Nanobody changes at the surface of an acyl-CoA thioester hydrolase

This site on an acyl-CoA thioester hydrolase from Thermoactinomycetaceae mixes aliphatic and aromatic side chains with charged and polar groups, mostly on strands and loops. A binder has to cover the greasy parts without burying polar atoms that have no partner. The binder here is a nanobody of 119 residues, and numbering is sequential along each chain. All structures and binding effects are computed, not measured.

Target sequence: MPLVTTLQVRFNECDALGHVNNAVYYTYMETARTELFRMLDPDLDINNWKLIVASTSCEYKAQASFAQWLRITTEIERIGNSSFTVLHRITDRDSGKLIAVGRAVLVHFDYREQRSRPLTPEMRRTLETLLTSAEE

Starting nanobody: QVKLQESGGGLVQPGGSLRLSCASSVPISSLNFMGWYRQAPGKQRELVAGIFRLGGTLYADSVKGRFTISRDDAKNTVFLQMNSLTTEDTAVYYCNAVRAEGEDILSYWGQGTQVTVSS

Co-folded model of the target and the binder:
Amino acid sequence: MPLVTTLQVRFNECDALGHVNNAVYYTYMETARTELFRMLDPDLDINNWKLIVASTSCEYKAQASFAQWLRITTEIERIGNSSFTVLHRITDRDSGKLIAVGRAVLVHFDYREQRSRPLTPEMRRTLETLLTSAEE
Amino acid sequence: QVKLQESGGGLVQPGGSLRLSCASSVPISSLNFMGWYRQAPGKQRELVAGIFRLGGTLYADSVKGRFTISRDDAKNTVFLQMNSLTTEDTAVYYCNAVRAEGEDILSYWGQGTQVTVSS
Repeated sequence: MPLVTTLQVRFNECDALGHVNNAVYYTYMETARTELFRMLDPDLDINNWKLIVASTSCEYKAQASFAQWLRITTEIERIGNSSFTVLHRITDRDSGKLIAVGRAVLVHFDYREQRSRPLTPEMRRTLETLLTSAEE
Repeated sequence: QVKLQESGGGLVQPGGSLRLSCASSVPISSLNFMGWYRQAPGKQRELVAGIFRLGGTLYADSVKGRFTISRDDAKNTVFLQMNSLTTEDTAVYYCNAVRAEGEDILSYWGQGTQVTVSS
């Protein structure tokens, strides 16, 4: 089951034509990714936080406008040894129209020893509950 | 390549304060993590404080409440404000930066700056 985040486009997120600035979509995806982080670490304890965002990307399918309600789904596309890929789909909440598709690659990293680590069994279990059910 | 240059170390009396600076040759907004580590004579290097690109911070238990890490993106610099220093804080302090390049996680280190706390 995907994680779902709903938010409303704010005035200061839009350009002069009333459309959401492309860079703002990354902020929306970061907001949505917080719910994934909460599942991995319910206390959101930065001292135990051991993930690096290695890359992010976003494909823009349609424009979004001031006051539009957006629905963001968060799923796991792939689980590797030390990394995983998060998939975000941004749709219009009311119509279901696809607005954007984003991805983030996260790496399990030990900041004290300065190296990548295998995903823990607990991390894998949580991520597996969010795997995409079908390839898009 | 990321080059890091520390400054601000020195000799200080117990109870005193110092502010360390770490200047980066690249925009620090492009770095996933920057941190301060320290190594006292005869001890292993330990994480002191870190700051993530999104603004989250972490601290070793021994420095919580006394040390503050901060960043100034316009100056490409990370700071460590060290208050209420004790002799146990005497060490060489190293600046560190971590950058993801594709799936590789790269780590960069400064040369270190000496902090000595003594009466």

The starting nanobody, which serves as the first lead, meets the target with all three CDR loops and part of its framework.

Variant 1 is N32Q/F33W/N96S. In CDR1, Asn32 rests on target Ile52 and hydrogen-bonds to the backbone of target Val53, while Phe33 lies against target Tyr111. In CDR3, Asn96 hydrogen-bonds to target Gln114. Versus the starting design, this variant is predicted to bind better, and it becomes the current lead. Gln32 stays on target Ile52 but loses the backbone bond, while Trp33 and Ser96 keep their predecessors' partners. The larger indole may cover target Tyr111 more fully, though no change is isolated.

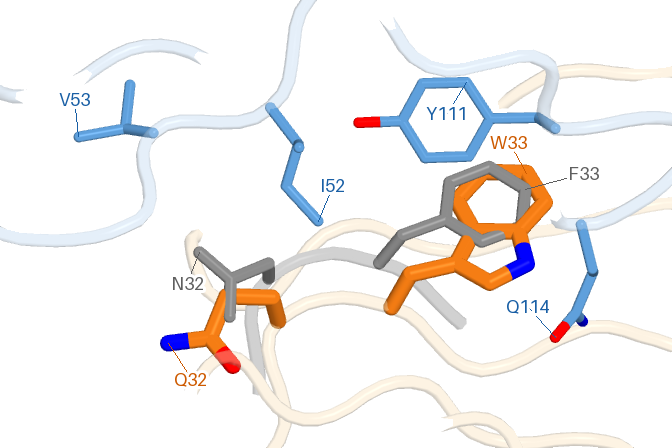
N32Q/F33W, with old side chains in gray, new ones in orange, and target Ile52, Val53, Tyr111 and Gln114 in blue. Throughout, dashed lines are the polar contacts of just the one model drawn; the text counts only contacts that most of the models share.

Variant 2 is Y59R/S96Q/G102W. Tyr59 in CDR2 grazes target Asn47, Ser96 bonds to target Gln114, and Gly102 in CDR3 brushes target Ala54. In comparison to the current lead, the variant shows a large loss of predicted affinity. It cannot be placed reliably on the target, so its contacts are unknown. Crowding at the formerly small positions 96 and 102 is one possible cause.

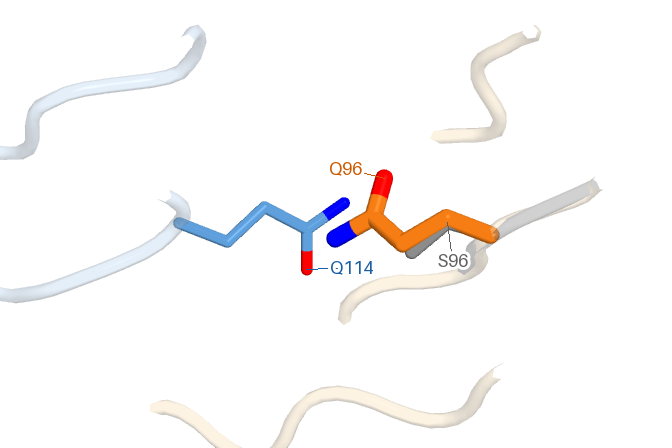
S96Q near target Gln114, with the variant laid onto the lead's pose.

Variant 3, Y59K, changes only the tyrosine that grazes target Asn47. On this prediction, Y59K would leave binding about the same, and the lead stays. Lysine makes a similar glancing contact, which suggests that the ring contributes little.

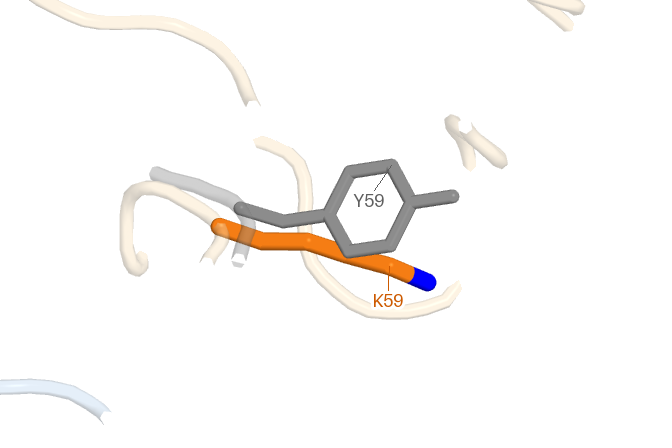
Y59K, with no target residue close enough to draw.

Variant 4 is Q32M/A100S. Gln32 rests on target Ile52, and Ala100 in CDR3 on target Ala54. Seemingly, its modelled affinity is lower than the current lead's. Met32 reaches target Ile52 and Val53, and Ser100 adds a hydrogen bond to the backbone of target Ala54, but binder Ile105 loses contact with target Ile52. The added contacts may not repay that lost packing or the cost of taking a hydroxyl out of water.

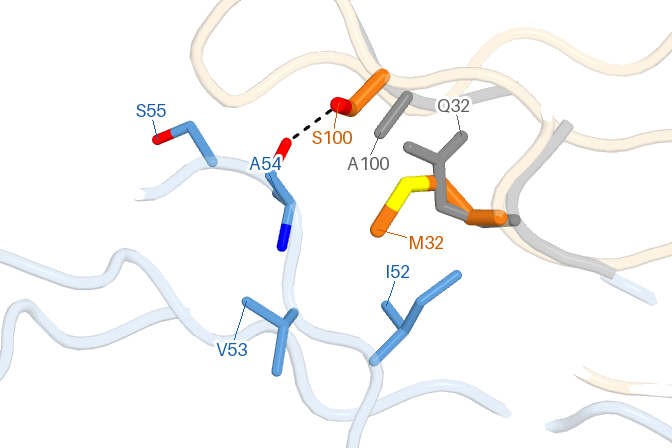
Q32M/A100S beside target Ile52, Val53, Ala54 and Ser55.

Variant 5 is W33L/E103L/I105H. Trp33 lies on target Tyr111. In the lead's CDR3, Glu103 forms a salt bridge with target Arg78, hydrogen-bonds to target Ser83 and leans on target Val105, while Ile105 sits among target Ile52, Val107 and Phe109. Versus the current lead, the variant is predicted to bind far worse. No dependable bound structure emerges. A lost ring, a lost charge pair and a polar imidazole on a greasy patch could each contribute.

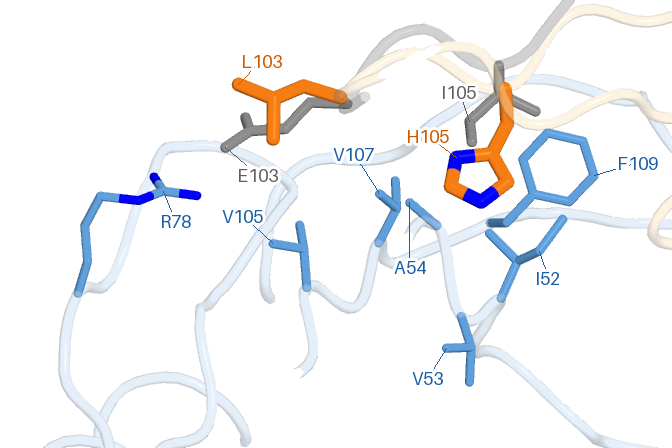
E103L/I105H laid onto the lead's pose, near target Ile52, Arg78, Val105, Val107 and Phe109.

Variant 6 is T57S/S96T. Thr57 in CDR2 skims target Ile46, and Ser96 bonds to target Gln114. In comparison to the current lead, the binder carrying these changes shows a loss of computed affinity. Ser57 skims target Ile46 and Asn47, and Thr96 keeps the hydrogen bond, so the contacts do not explain the loss.

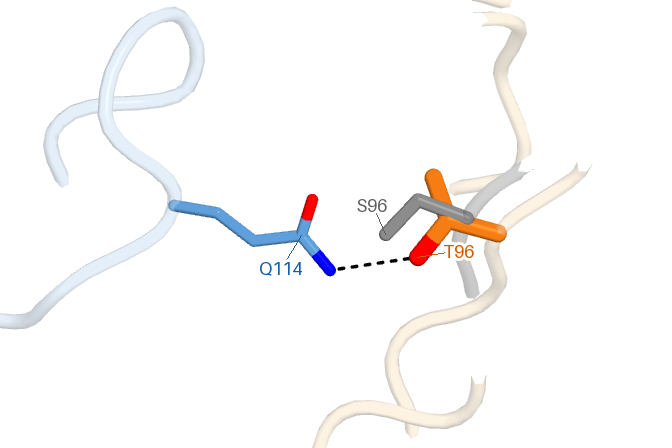
S96T beside target Gln114.

Variant 7, Y59F, removes the hydroxyl from the tyrosine near target Asn47. On this prediction, binding would be essentially no different, and the change is not kept. Phe59 has no lasting target contact, again suggesting that the tyrosine's light touch is dispensable.

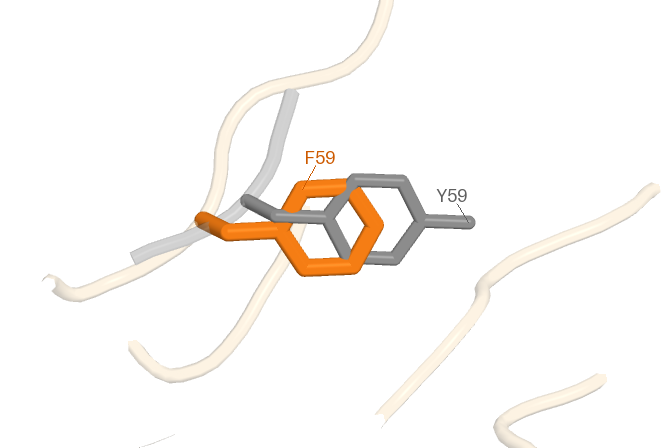
Y59F, with no target residue within drawing distance.

Variant 8 is T57W/V98I/S107Y. Thr57 skims target Ile46, while in CDR3 Val98 lies on target Phe109 and Ser107 hydrogen-bonds to target Gln114. Its predicted affinity appears lower than the current lead's. The bound arrangement is uncertain. Every change adds bulk, which may spoil the fit, but none can be singled out.

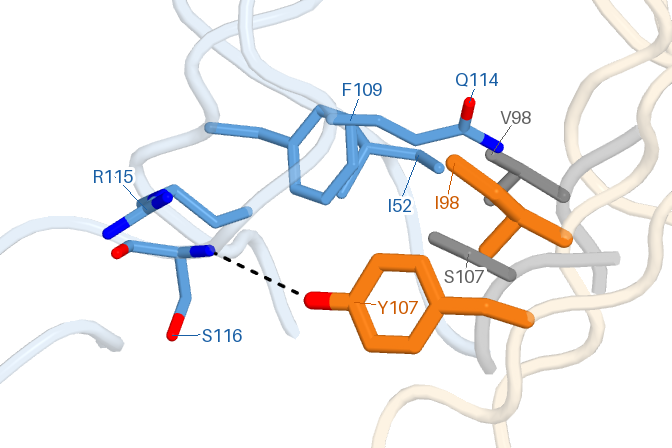
V98I/S107Y with target Ile52, Phe109, Gln114, Arg115 and Ser116.

Variant 9 is G50S/Y59S, both in CDR2. Gly50 has no persistent target contact, and Tyr59 grazes target Asn47. Versus the current lead, the variant is predicted to bind better, and both changes are carried forward. The serines only brush target Ile46, but their neighbors' contacts shift. Binder Leu47 gains target Ile46, Leu54 gains target Glu30, and Leu58 trades target Asn47 for target Trp49, while binder Phe52 leaves target Ile46 and Tyr111. The benefit plausibly comes from this reseating around CDR2, and either change could drive it.

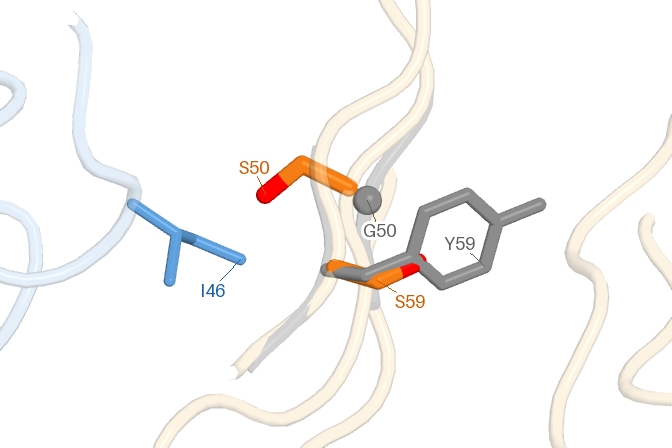
G50S/Y59S near target Ile46, with the old binder laid onto the new pose.

Variant 10 is I105Y/Y108Q. Ile105 sits among target Ile52, Val107 and Phe109, and Tyr108, also in CDR3, just reaches target Gln114. In comparison to the current lead, the variant shows a large loss of predicted affinity. It has no trustworthy placement. Tyrosine may be too large or polar for the patch under binder position 105, which would agree with the histidine variant, though neither change comes alone.

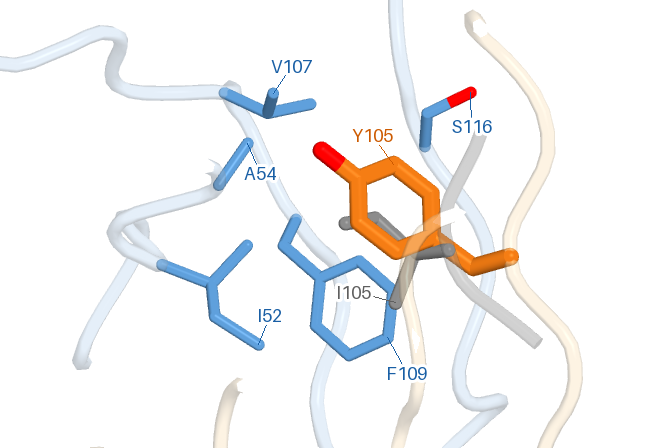
I105Y with target Ile52, Ala54, Val107, Phe109 and Ser116.

Variant 11, V98L, changes a valine that now touches target Ile52 and Phe109. On this prediction, V98L would make binding stronger, and the variant becomes the current lead. Leu98 keeps those partners and reaches target Tyr111, and framework Trp109 gains a hydrogen bond to target Gln114. Here the gain belongs to a single change. Leucine's longer reach probably fills hydrophobic space that valine leaves open.

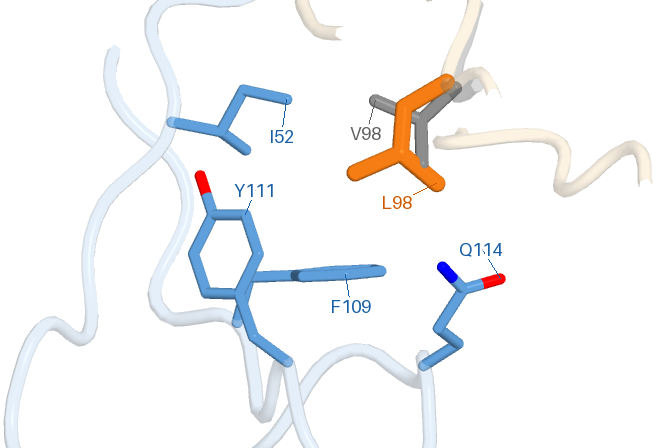
V98L among target Ile52, Phe109, Tyr111 and Gln114.

Variant 12 is F52L/R53P/S107A. In CDR2, Phe52 lies against target Trp49 and Arg53 grazes target Thr56. Ser107 rests on and bonds to target Gln114. Seemingly, the variant's computed affinity is lower than the current lead's. Leu52 and Pro53 hold no stable target contact, and Ala107 touches target Gln114 without the hydrogen bond. These losses, perhaps with strain from proline, seem to outweigh a new contact between binder Gln32 and target Ala54.

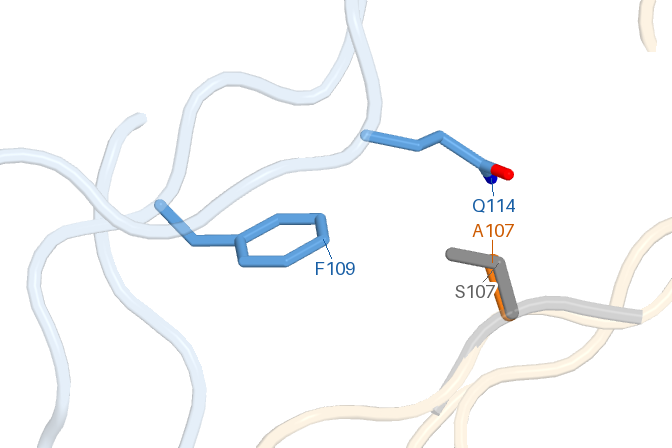
S107A beside target Phe109 and Gln114.

Variant 13 is W33V/L54E/S59L. Trp33 lies on target Tyr111, Leu54 in CDR2 meets target Glu30, and Ser59 brushes target Ile46. Versus the current lead, it is expected to bind worse. Val33 touches target Ile52 and Tyr111, Glu54 stays against target Glu30, and Leu59 has no regular partner. Binder Ser96 and Trp109 lose their hydrogen bonds to target Gln114. Those losses, repulsion between the glutamates and the missing indole are all plausible causes.

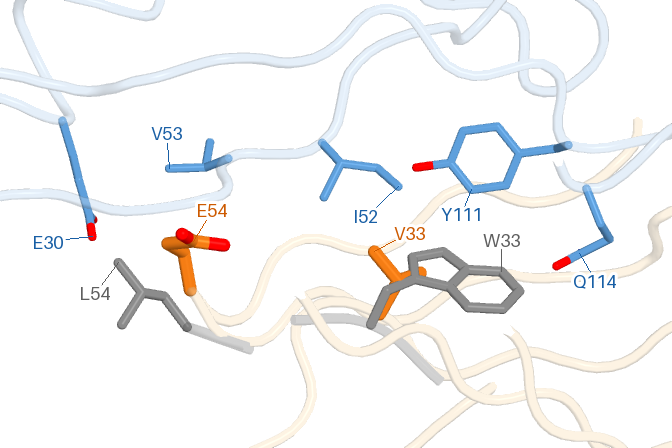
W33V/L54E with target Glu30, Ile52, Val53, Tyr111 and Gln114.

Variant 14 is E103G/S107N. Glu103 engages target Arg78, Ser83 and Val105, and Ser107 bonds to target Gln114. In comparison to the current lead, the variant shows a steep drop in predicted affinity. Gly103 keeps none of the glutamate's contacts, whereas Asn107 retains the bond to target Gln114 and binder Leu58 gains target Leu44. The missing glutamate is the likelier cause, although the changes are not separated.

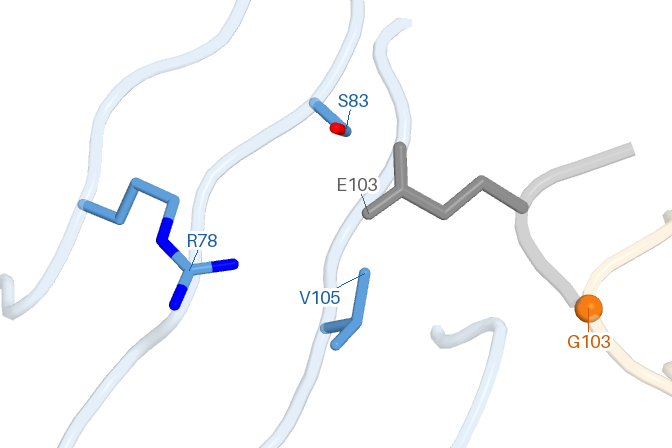
E103G with target Arg78, Ser83 and Val105.

Variant 15 is L58E/E103D. Leu58 in CDR2 rests on target Ile46 and Trp49, and Glu103 again engages target Arg78, Ser83 and Val105. On this prediction, the pair would make binding much weaker. Glu58 keeps only target Ile46. Asp103 loses the salt bridge and hydrogen bond, merely grazing target Ser83, Val105 and Val107. New packing of binder Tyr37 on target Gln114 and of Ile105 on target Ala54 does not compensate. Aspartate has the same charge but appears too short, and a carboxylate at position 58 probably suits its greasy surroundings poorly.

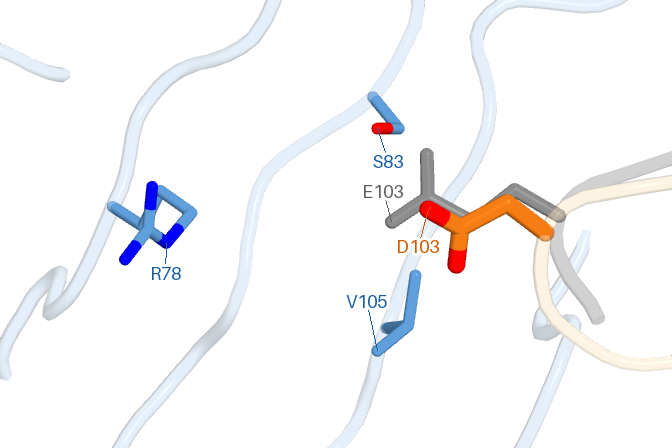
E103D with target Arg78, Ser83 and Val105.

The best design overall is variant 11, which carries N32Q/F33W/G50S/Y59S/N96S/V98L. It is predicted to bind far better than the start, and its interface is modelled with confidence.

Final nanobody: QVKLQESGGGLVQPGGSLRLSCASSVPISSLQWMGWYRQAPGKQRELVASIFRLGGTLSADSVKGRFTISRDDAKNTVFLQMNSLTTEDTAVYYCSALRAEGEDILSYWGQGTQVTVSS

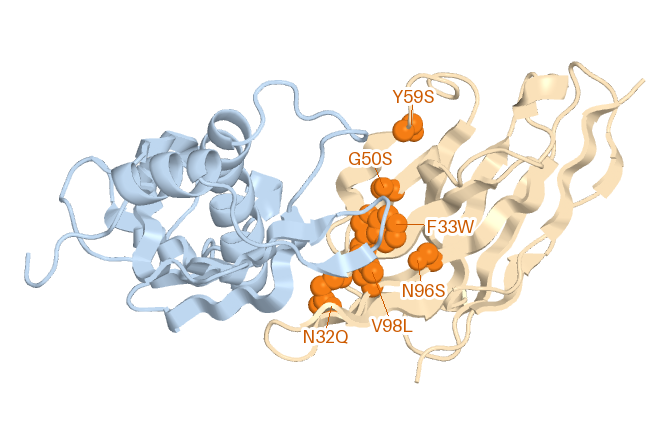
The final complex, with the target in pale blue, the binder in pale orange, and side chains that differ from the start as orange spheres.

The predictions favor a binder that covers target Ile52, Val107, Phe109 and Tyr111 with aliphatic CDR3 side chains, namely Leu98, the only isolated gain, and Ile105. Beside them, the favored design places Trp33 on target Tyr111, Gln32 on target Ile52 and Ala100 on target Ala54. A second greasy patch, target Ile46 and Trp49, is covered by binder Leu47, Phe52 and Leu58, with small serines nearby at positions 50 and 59.

Among polar contacts, the predictions favor a glutamate at binder position 103, long enough to reach target Arg78 and Ser83, and hydrogen bonds to target Gln114 from Tyr37, Ser96, Ser107 and Trp109. With the caution that the evidence comes from combined changes, they argue against shortening or removing Glu103, putting polar rings at binder position 105, shrinking Trp33 or Phe52, enlarging Ser96 or Ser107, and placing acids at binder positions 54 and 58.